Tuning an antibody against a DUF2087 protein

The target, a DUF2087 domain-containing protein from unclassified Chloroflexota: MARLAPTPEEAKTLRSYLVDGRLTTIPAHEKKRRIVLRFLLERVFTEDRDYPEKEVNQRLALFHPDVASLRRYLVDGGHADREGGTYRRRGFRPEAPPTGT

The starting antibody Fv: VH: DVQLQESGPSLVKPSQTLSLTCSVTGDSITSDLWSWIRKFPGNRLEYMGYVASIGLAIYNPSLKSRISITRDTSKNQYYLDLNSVTTEDTATYYCANFDLDYWGQGTLVTVSA VL: DIVLTQSPATLSVTPGNSVSLSCRASQSIRDNLHWYQQKSHESPRLLIKYASERMSGIPSRFRGRGRGTRFRLSINSVETEDFGMYFCQQEHGAVFTFGGGTKLEIK

A model of the two together, with the target as the first chain:
Amino acid sequence: MARLAPTPEEAKTLRSYLVDGRLTTIPAHEKKRRIVLRFLLERVFTEDRDYPEKEVNQRLALFHPDVASLRRYLVDGGHADREGGTYRRRGFRPEAPPTGT
Amino acid sequence: DVQLQESGPSLVKPSQTLSLTCSVTGDSITSDLWSWIRKFPGNRLEYMGYVASIGLAIYNPSLKSRISITRDTSKNQYYLDLNSVTTEDTATYYCANFDLDYWGQGTLVTVSA
Amino acid sequence: DIVLTQSPATLSVTPGNSVSLSCRASQSIRDNLHWYQQKSHESPRLLIKYASERMSGIPSRFRGRGRGTRFRLSINSVETEDFGMYFCQQEHGAVFTFGGGTKLEIK
Repeated sequence: MARLAPTPEEAKTLRSYLVDGRLTTIPAHEKKRRIVLRFLLERVFTEDRDYPEKEVNQRLALFHPDVASLRRYLVDGGHADREGGTYRRRGFRPEAPPTGT
Repeated sequence: DVQLQESGPSLVKPSQTLSLTCSVTGDSITSDLWSWIRKFPGNRLEYMGYVASIGLAIYNPSLKSRISITRDTSKNQYYLDLNSVTTEDTATYYCANFDLDYWGQGTLVTVSA
Repeated sequence: DIVLTQSPATLSVTPGNSVSLSCRASQSIRDNLHWYQQKSHESPRLLIKYASERMSGIPSRFRGRGRGTRFRLSINSVETEDFGMYFCQQEHGAVFTFGGGTKLEIK
């Protein structure tokens, strides 16, 4: 499994919100929140498979106890799909964005 | 299957600490997050909070300075401590998993002088 | 705090008829609304997650719908075993809250 290195701006954001490998808070600003959620996505959904919600909760809780909000942000932000109590990561590796329209 | 059972005193005096134990069987408490909920006379439910696998917890702000939820993985138990109780804390107390699809039977705790 | 308002407080119905229970949220909670049944002397039972996802073993006569601030639980052809309390609960933020409940009773 491969992870993309953060840009310098992304790395600065992650340093602001991660202390000893845990989130101090979930960012309120959408741009910063997306960076944090991508960081979590790569560490929670480490395999290309379905994850039951109970497993997702346990993995997210290693980073911050508000797992309900994190799950909601992951789905609403298009990072993961939820179906019937299971979660699946979208795009196991980042792809070039589609040509703009 | 997962089973939960509350235990503790049924009567607590005002100003004392209400302490309850939830015993979990059929699963390890490290495999889920674990909640406390209470039902007041008149059928009002209040979510009190939960504890995660590393011992980090989220509490209802209405209880924030009075509540502690902890766990002991070696006993497969988790605990509720509610400090400085008043008669308004009289309720049936339930333990449950985070998803609230497994509940204990509930235990009535009366706070009375 | 997100307040959930359930109506009606009491709903009387003859078995075989259909009913609809209402839950309104004080702010948008998207689909983060769950429904529970509690019969006398029993613990609450989760019926529906995320507004419309029926839990395993829940009869198909239970249907949930809604998004945002307005949610409904429908029970098609009520059976005698369905009488009891019904609660909605939100899981939108860190602080979960329950509605005040609807008592479903025999007419």

The site spans the target's helical residues from E53 to D76, an intervening loop around P65, and nearby R22 and R82. Each chain is numbered sequentially, not by an antibody scheme. Every round alters the best design so far, called the parent. All structures and binding effects here come from computation, not experiment.

We begin with light K49N and light E53W, replacing residues that form salt bridges with target E53 and R82, respectively. Can this variant out-bind the parent? No, it is predicted to fall short. It yields no reliable pose, so lost charge pairing is only a plausible explanation.

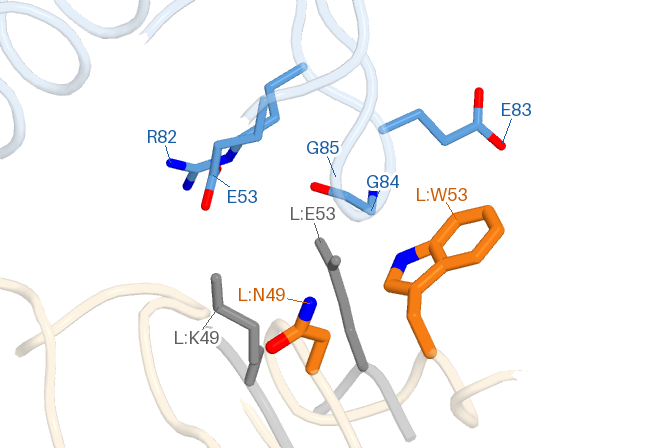
Light K49N and E53W near target E53 and R82, with old side chains gray, new ones orange and target residues blue. Dashes in these pictures mark polar contacts in a single prediction; the text goes by what most predictions agree on, which may be fewer bonds.

Heavy L33, in CDR-H1, rests against target N57 and V67. Does L33N weaken or strengthen the grip? It weakens the predicted grip sharply. No dependable pose emerges, but this lone substitution suggests that a polar amide is a poor replacement for leucine beside V67.

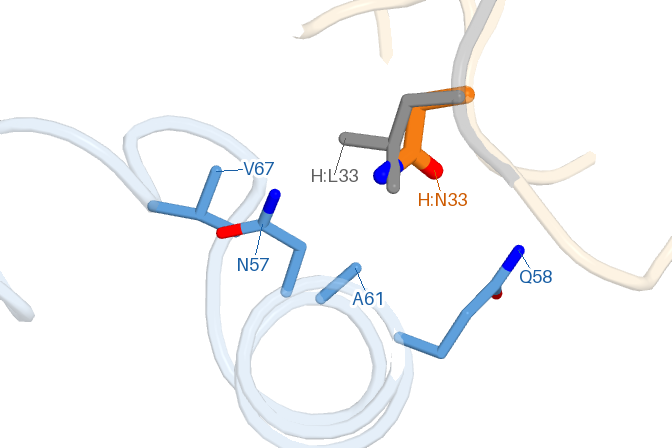
Heavy L33N overlaid on the parent's pose, beside target N57 and V67.

Next come heavy L56R and light G93Q. The CDR-H2 leucine lies against target R22 and P65, while the glycine grazes S69. Is this an improvement? Yes, a predicted one, and both substitutions carry forward. The arginine keeps the P65 contact and hydrogen-bonds to the backbone of target L23 and F63, while the glutamine only brushes S69 and R72. Those bonds may help, though neither substitution is tested alone.

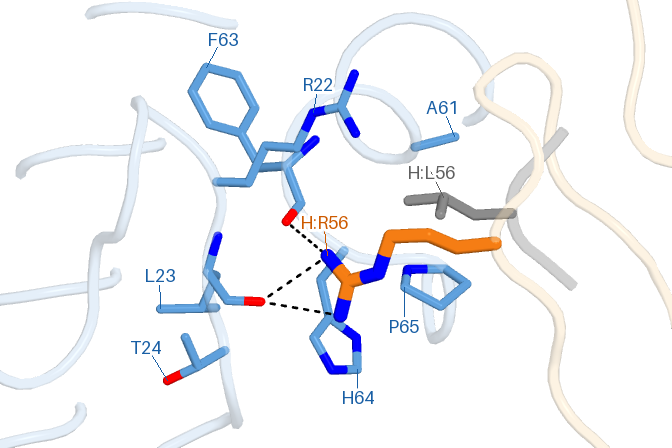
Heavy L56R near target L23, F63 and P65.

Heavy R56K alters that arginine, and heavy S53D replaces a serine that skims target Q58, A61 and L62. Does binding get worse or better? Worse, the model says. The lysine loses the backbone bonds and sits against target R22, where like charges may repel. The aspartate makes little contact, and heavy I54 slips off target L62.

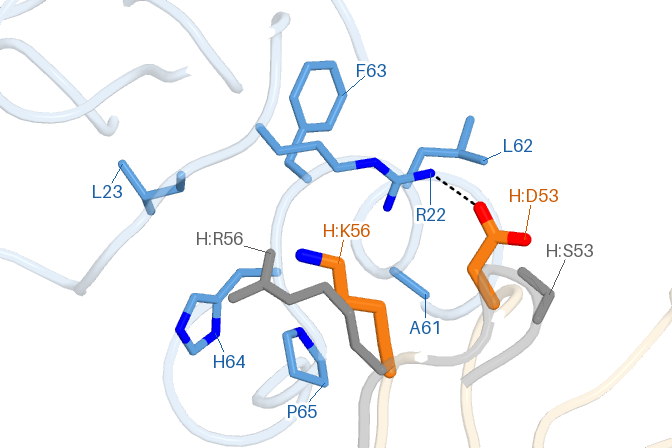
Heavy R56K and S53D near target R22, L62 and F63.

Heavy L33 now touches target N57, A61 and V67, and heavy A52 touches P65. Any benefit from L33I with A52T? Yes, a predicted benefit, and the pair is kept. Isoleucine holds N57 and V67, while threonine reaches both A61 and P65. Together they probably fit this largely nonpolar patch more snugly.

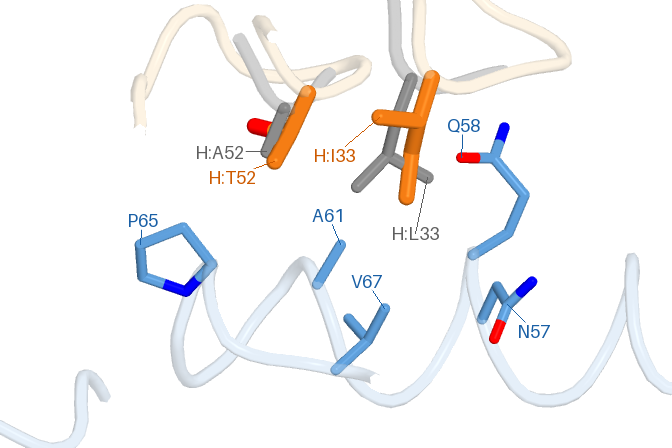
Heavy L33I and A52T near target N57, A61, P65 and V67.

Heavy Y50 hydrogen-bonds to the target's P65 backbone, and light Y50 bonds to target E53 while leaning on R82. Can heavy Y50H with light Y50I beat the parent? No, the computed binding falls short. Histidine preserves the backbone bond, but isoleucine cannot bond to target E53, and light K49 loses its salt bridge there too. That points toward the light substitution without isolating it.

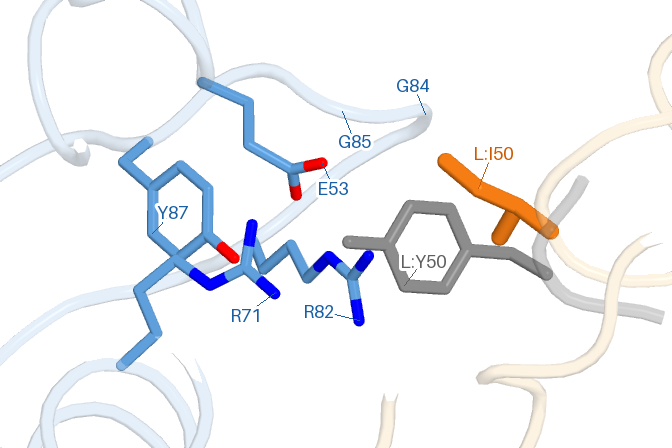
Light Y50I near target E53 and R82.

Heavy I58 sits on target P65 and D66, and light D31 pairs with R82 from CDR-L1. Do heavy I58M and light D31M loosen or tighten the hold? They are predicted to loosen it greatly. The heavy methionine retains its contacts, while the light one finds no stable partner, making the lost salt bridge the likelier cause.

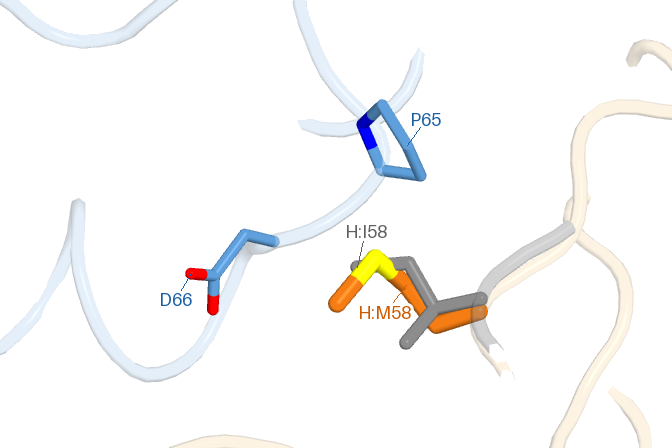
Heavy I58M beside target P65 and D66.

The next round combines heavy I33L, light E53L and light A94P. The isoleucine touches target N57 and V67, the glutamate pairs with R82 beside G84, and the alanine grazes D66. Is the trio an improvement? Yes, by prediction, and it becomes the parent. The restored heavy leucine adds Q58 and A61, the light leucine keeps G84, and proline settles against D66, perhaps stiffening CDR-L3. The added packing may outweigh the lost salt bridge.

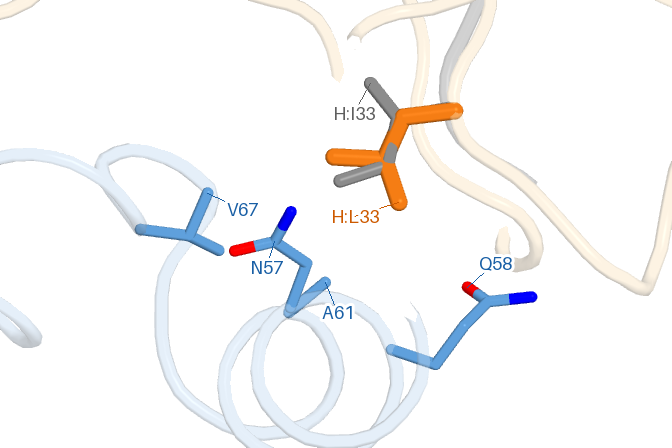
Heavy I33L among target N57, Q58, A61 and V67.

Heavy D32 forms a salt bridge with target K54, and light H92 lies against R72, bonding to it through the backbone. Is binding worse or better with heavy D32N and light H92Y? Most likely neither, in the model, so the parent stays. Tyrosine reproduces the histidine's contacts. Asparagine gives up the bridge, but heavy D101 picks up K54, which may compensate.

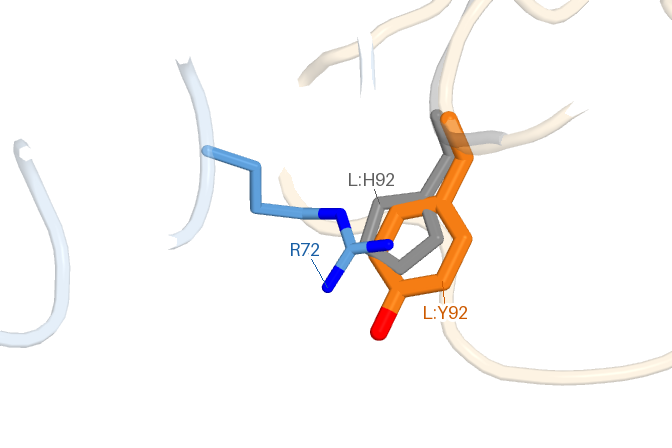
Light H92Y beside target R72.

Heavy D99, in CDR-H3, holds its negative charge close to target E53. Is anything gained from D99Q? Yes, a predicted gain, and it is kept. Glutamine only skims target E53, K54 and N57, and heavy D32 even loses its salt bridge. Relief of charge repulsion is therefore the probable reason.

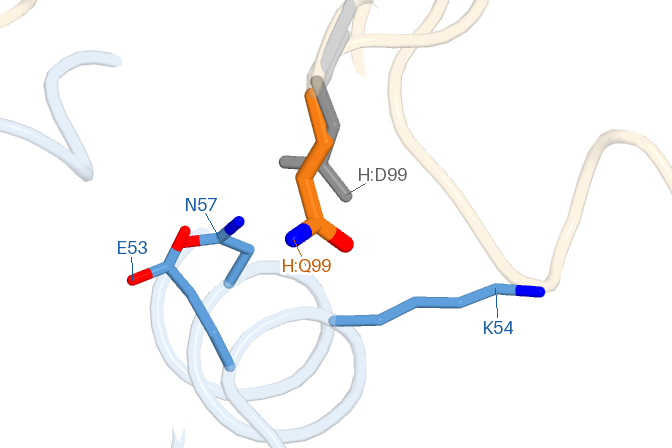
Heavy D99Q near target E53, K54 and N57.

Heavy F98 covers target N57 and V67, light R30 pairs with D76, and light E91 pairs with R71 while sitting near target E53. Can heavy F98V, light R30I and light E91W together outdo the parent? No, they are predicted to fall far short. There is no trustworthy pose to inspect. Removing salt bridges while shrinking a hydrophobic contact could explain it, but the blame cannot be divided.

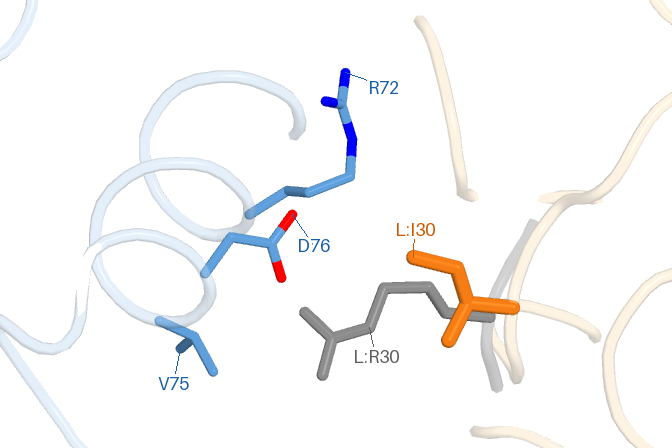
Light R30I overlaid on the parent's pose, near target R72 and D76.

Heavy I54V, heavy R56S and light L53G all shorten side chains, which currently touch target L62, P65 and G84, respectively. Does the grip weaken or strengthen? Neither: the predicted grip is essentially unchanged, and the parent stands. Valine mostly lets go of L62, serine still meets P65, and glycine loses G84, which light Y50 takes over. These positions seem forgiving.

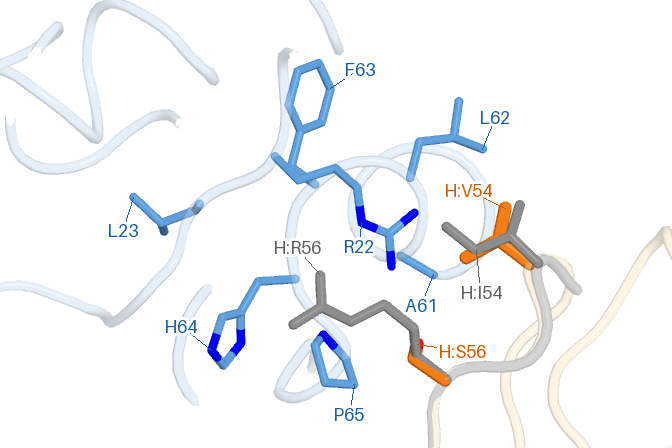
Heavy R56S and I54V near target L62 and P65.

Light P94 nestles against target D66. Is P94K an improvement? No, it is a large predicted step backward. The pose shifts, leaving the lysine faintly touching target E47, and heavy I58 also loses D66. Although a salt bridge with D66 looks possible on paper, a long, charged side chain apparently does not fit here.

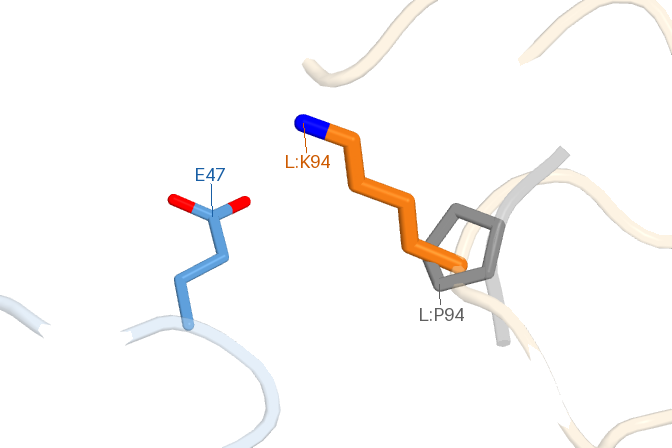
Light P94K near target E47, with the parent overlaid on the variant's pose.

Heavy D27 pairs with target K54, and light L53 rests on G84. Does binding get worse or better with heavy D27F and light L53Y? Much worse, according to the prediction, with no convincing pose. The missing salt bridge or the added bulk could be responsible. Both aromatics tried at light 53 accompany losses, but each arrives alongside a broken charge pair elsewhere.

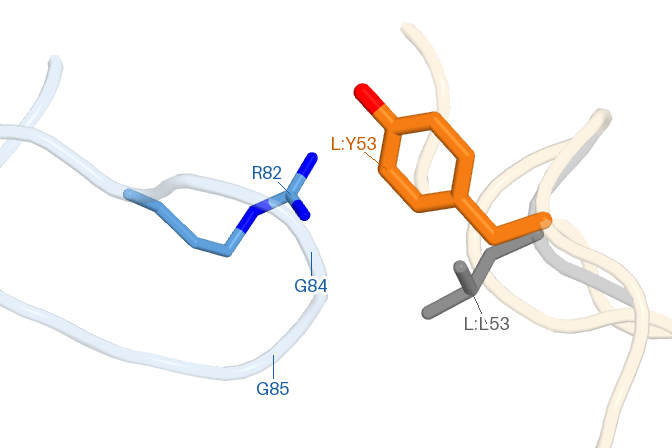
Light L53Y overlaid on the parent's pose, near target R82 and G84.

Heavy R56 now contacts just target P65. Any benefit from R56G? No predicted benefit and no harm, so arginine stays. Glycine makes no lasting contact, implying that this side chain contributes little in the current parent, whatever it offered earlier.

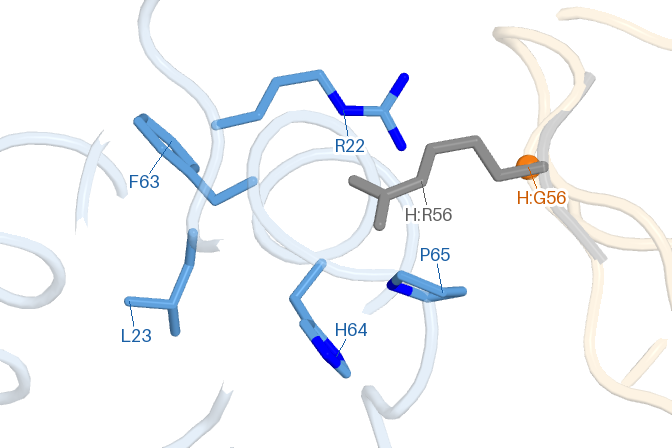
Heavy R56G near target F63 and P65.

Heavy Y50L, heavy F98G and light F96L replace aromatics that contact target P65, the N57 and V67 patch, and A68, respectively. Can this variant out-bind the parent? No, its modelled binding falls short. The heavy leucine loses the backbone bond and hardly reaches P65, while the other replacements lose steady contact. The rings probably fill space that smaller residues leave empty.

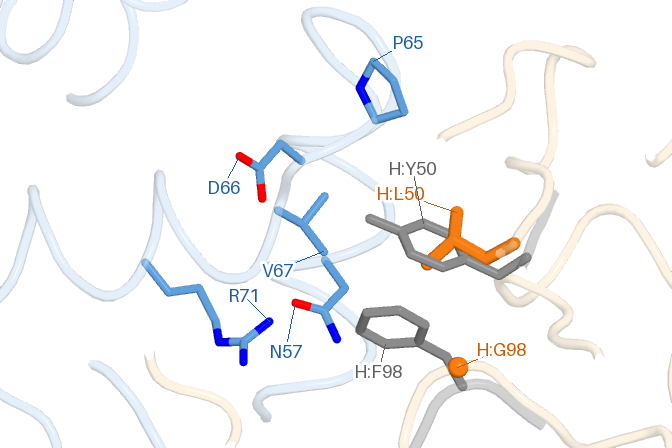
Heavy Y50L and F98G near target N57, P65 and V67.

The best design overall is the one produced by the heavy D99Q round: VH: DVQLQESGPSLVKPSQTLSLTCSVTGDSITSDLWSWIRKFPGNRLEYMGYVTSIGRAIYNPSLKSRISITRDTSKNQYYLDLNSVTTEDTATYYCANFQLDYWGQGTLVTVSA VL: DIVLTQSPATLSVTPGNSVSLSCRASQSIRDNLHWYQQKSHESPRLLIKYASLRMSGIPSRFRGRGRGTRFRLSINSVETEDFGMYFCQQEHQPVFTFGGGTKLEIK

It differs from the start by heavy A52T, L56R and D99Q and light E53L, G93Q and A94P. Its predicted binding is far better, and its interface is modelled with confidence.

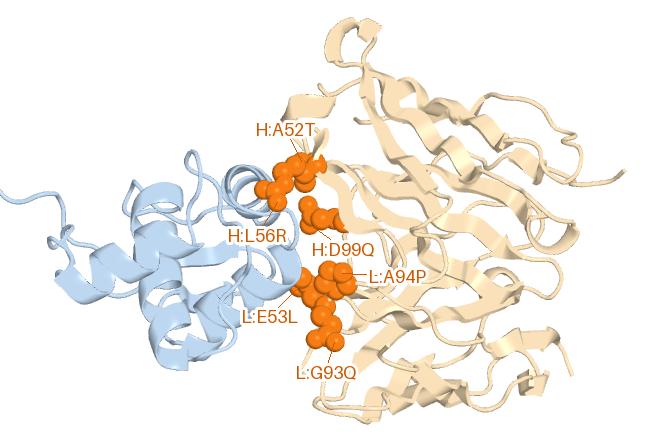
The final complex, with the target pale blue, the binder pale orange and the changed side chains as orange spheres.

The predictions favor a well-packed center over target N57, A61, P65, V67 and A68. That means leucine or isoleucine at heavy 33 and, on evidence from combined substitutions, threonine at heavy 52 and aromatics at heavy 50, heavy 98 and light 96. Compact proline suits light 94, beside target D66.

Around that center, the favored designs keep complementary charges: heavy D27 for target K54, light D31 for R82, light R30 for D76, light E91 for R71, and light K49, joined by the hydroxyl of light Y50, for target E53. None of these is tested alone. Heavy 56 has room for variation, as heavy 32, heavy 54 and light 92 also seem to. The clearest things to avoid, by these predictions, are asparagine at heavy 33, lysine at light 94, and a negative charge at heavy 99 facing target E53.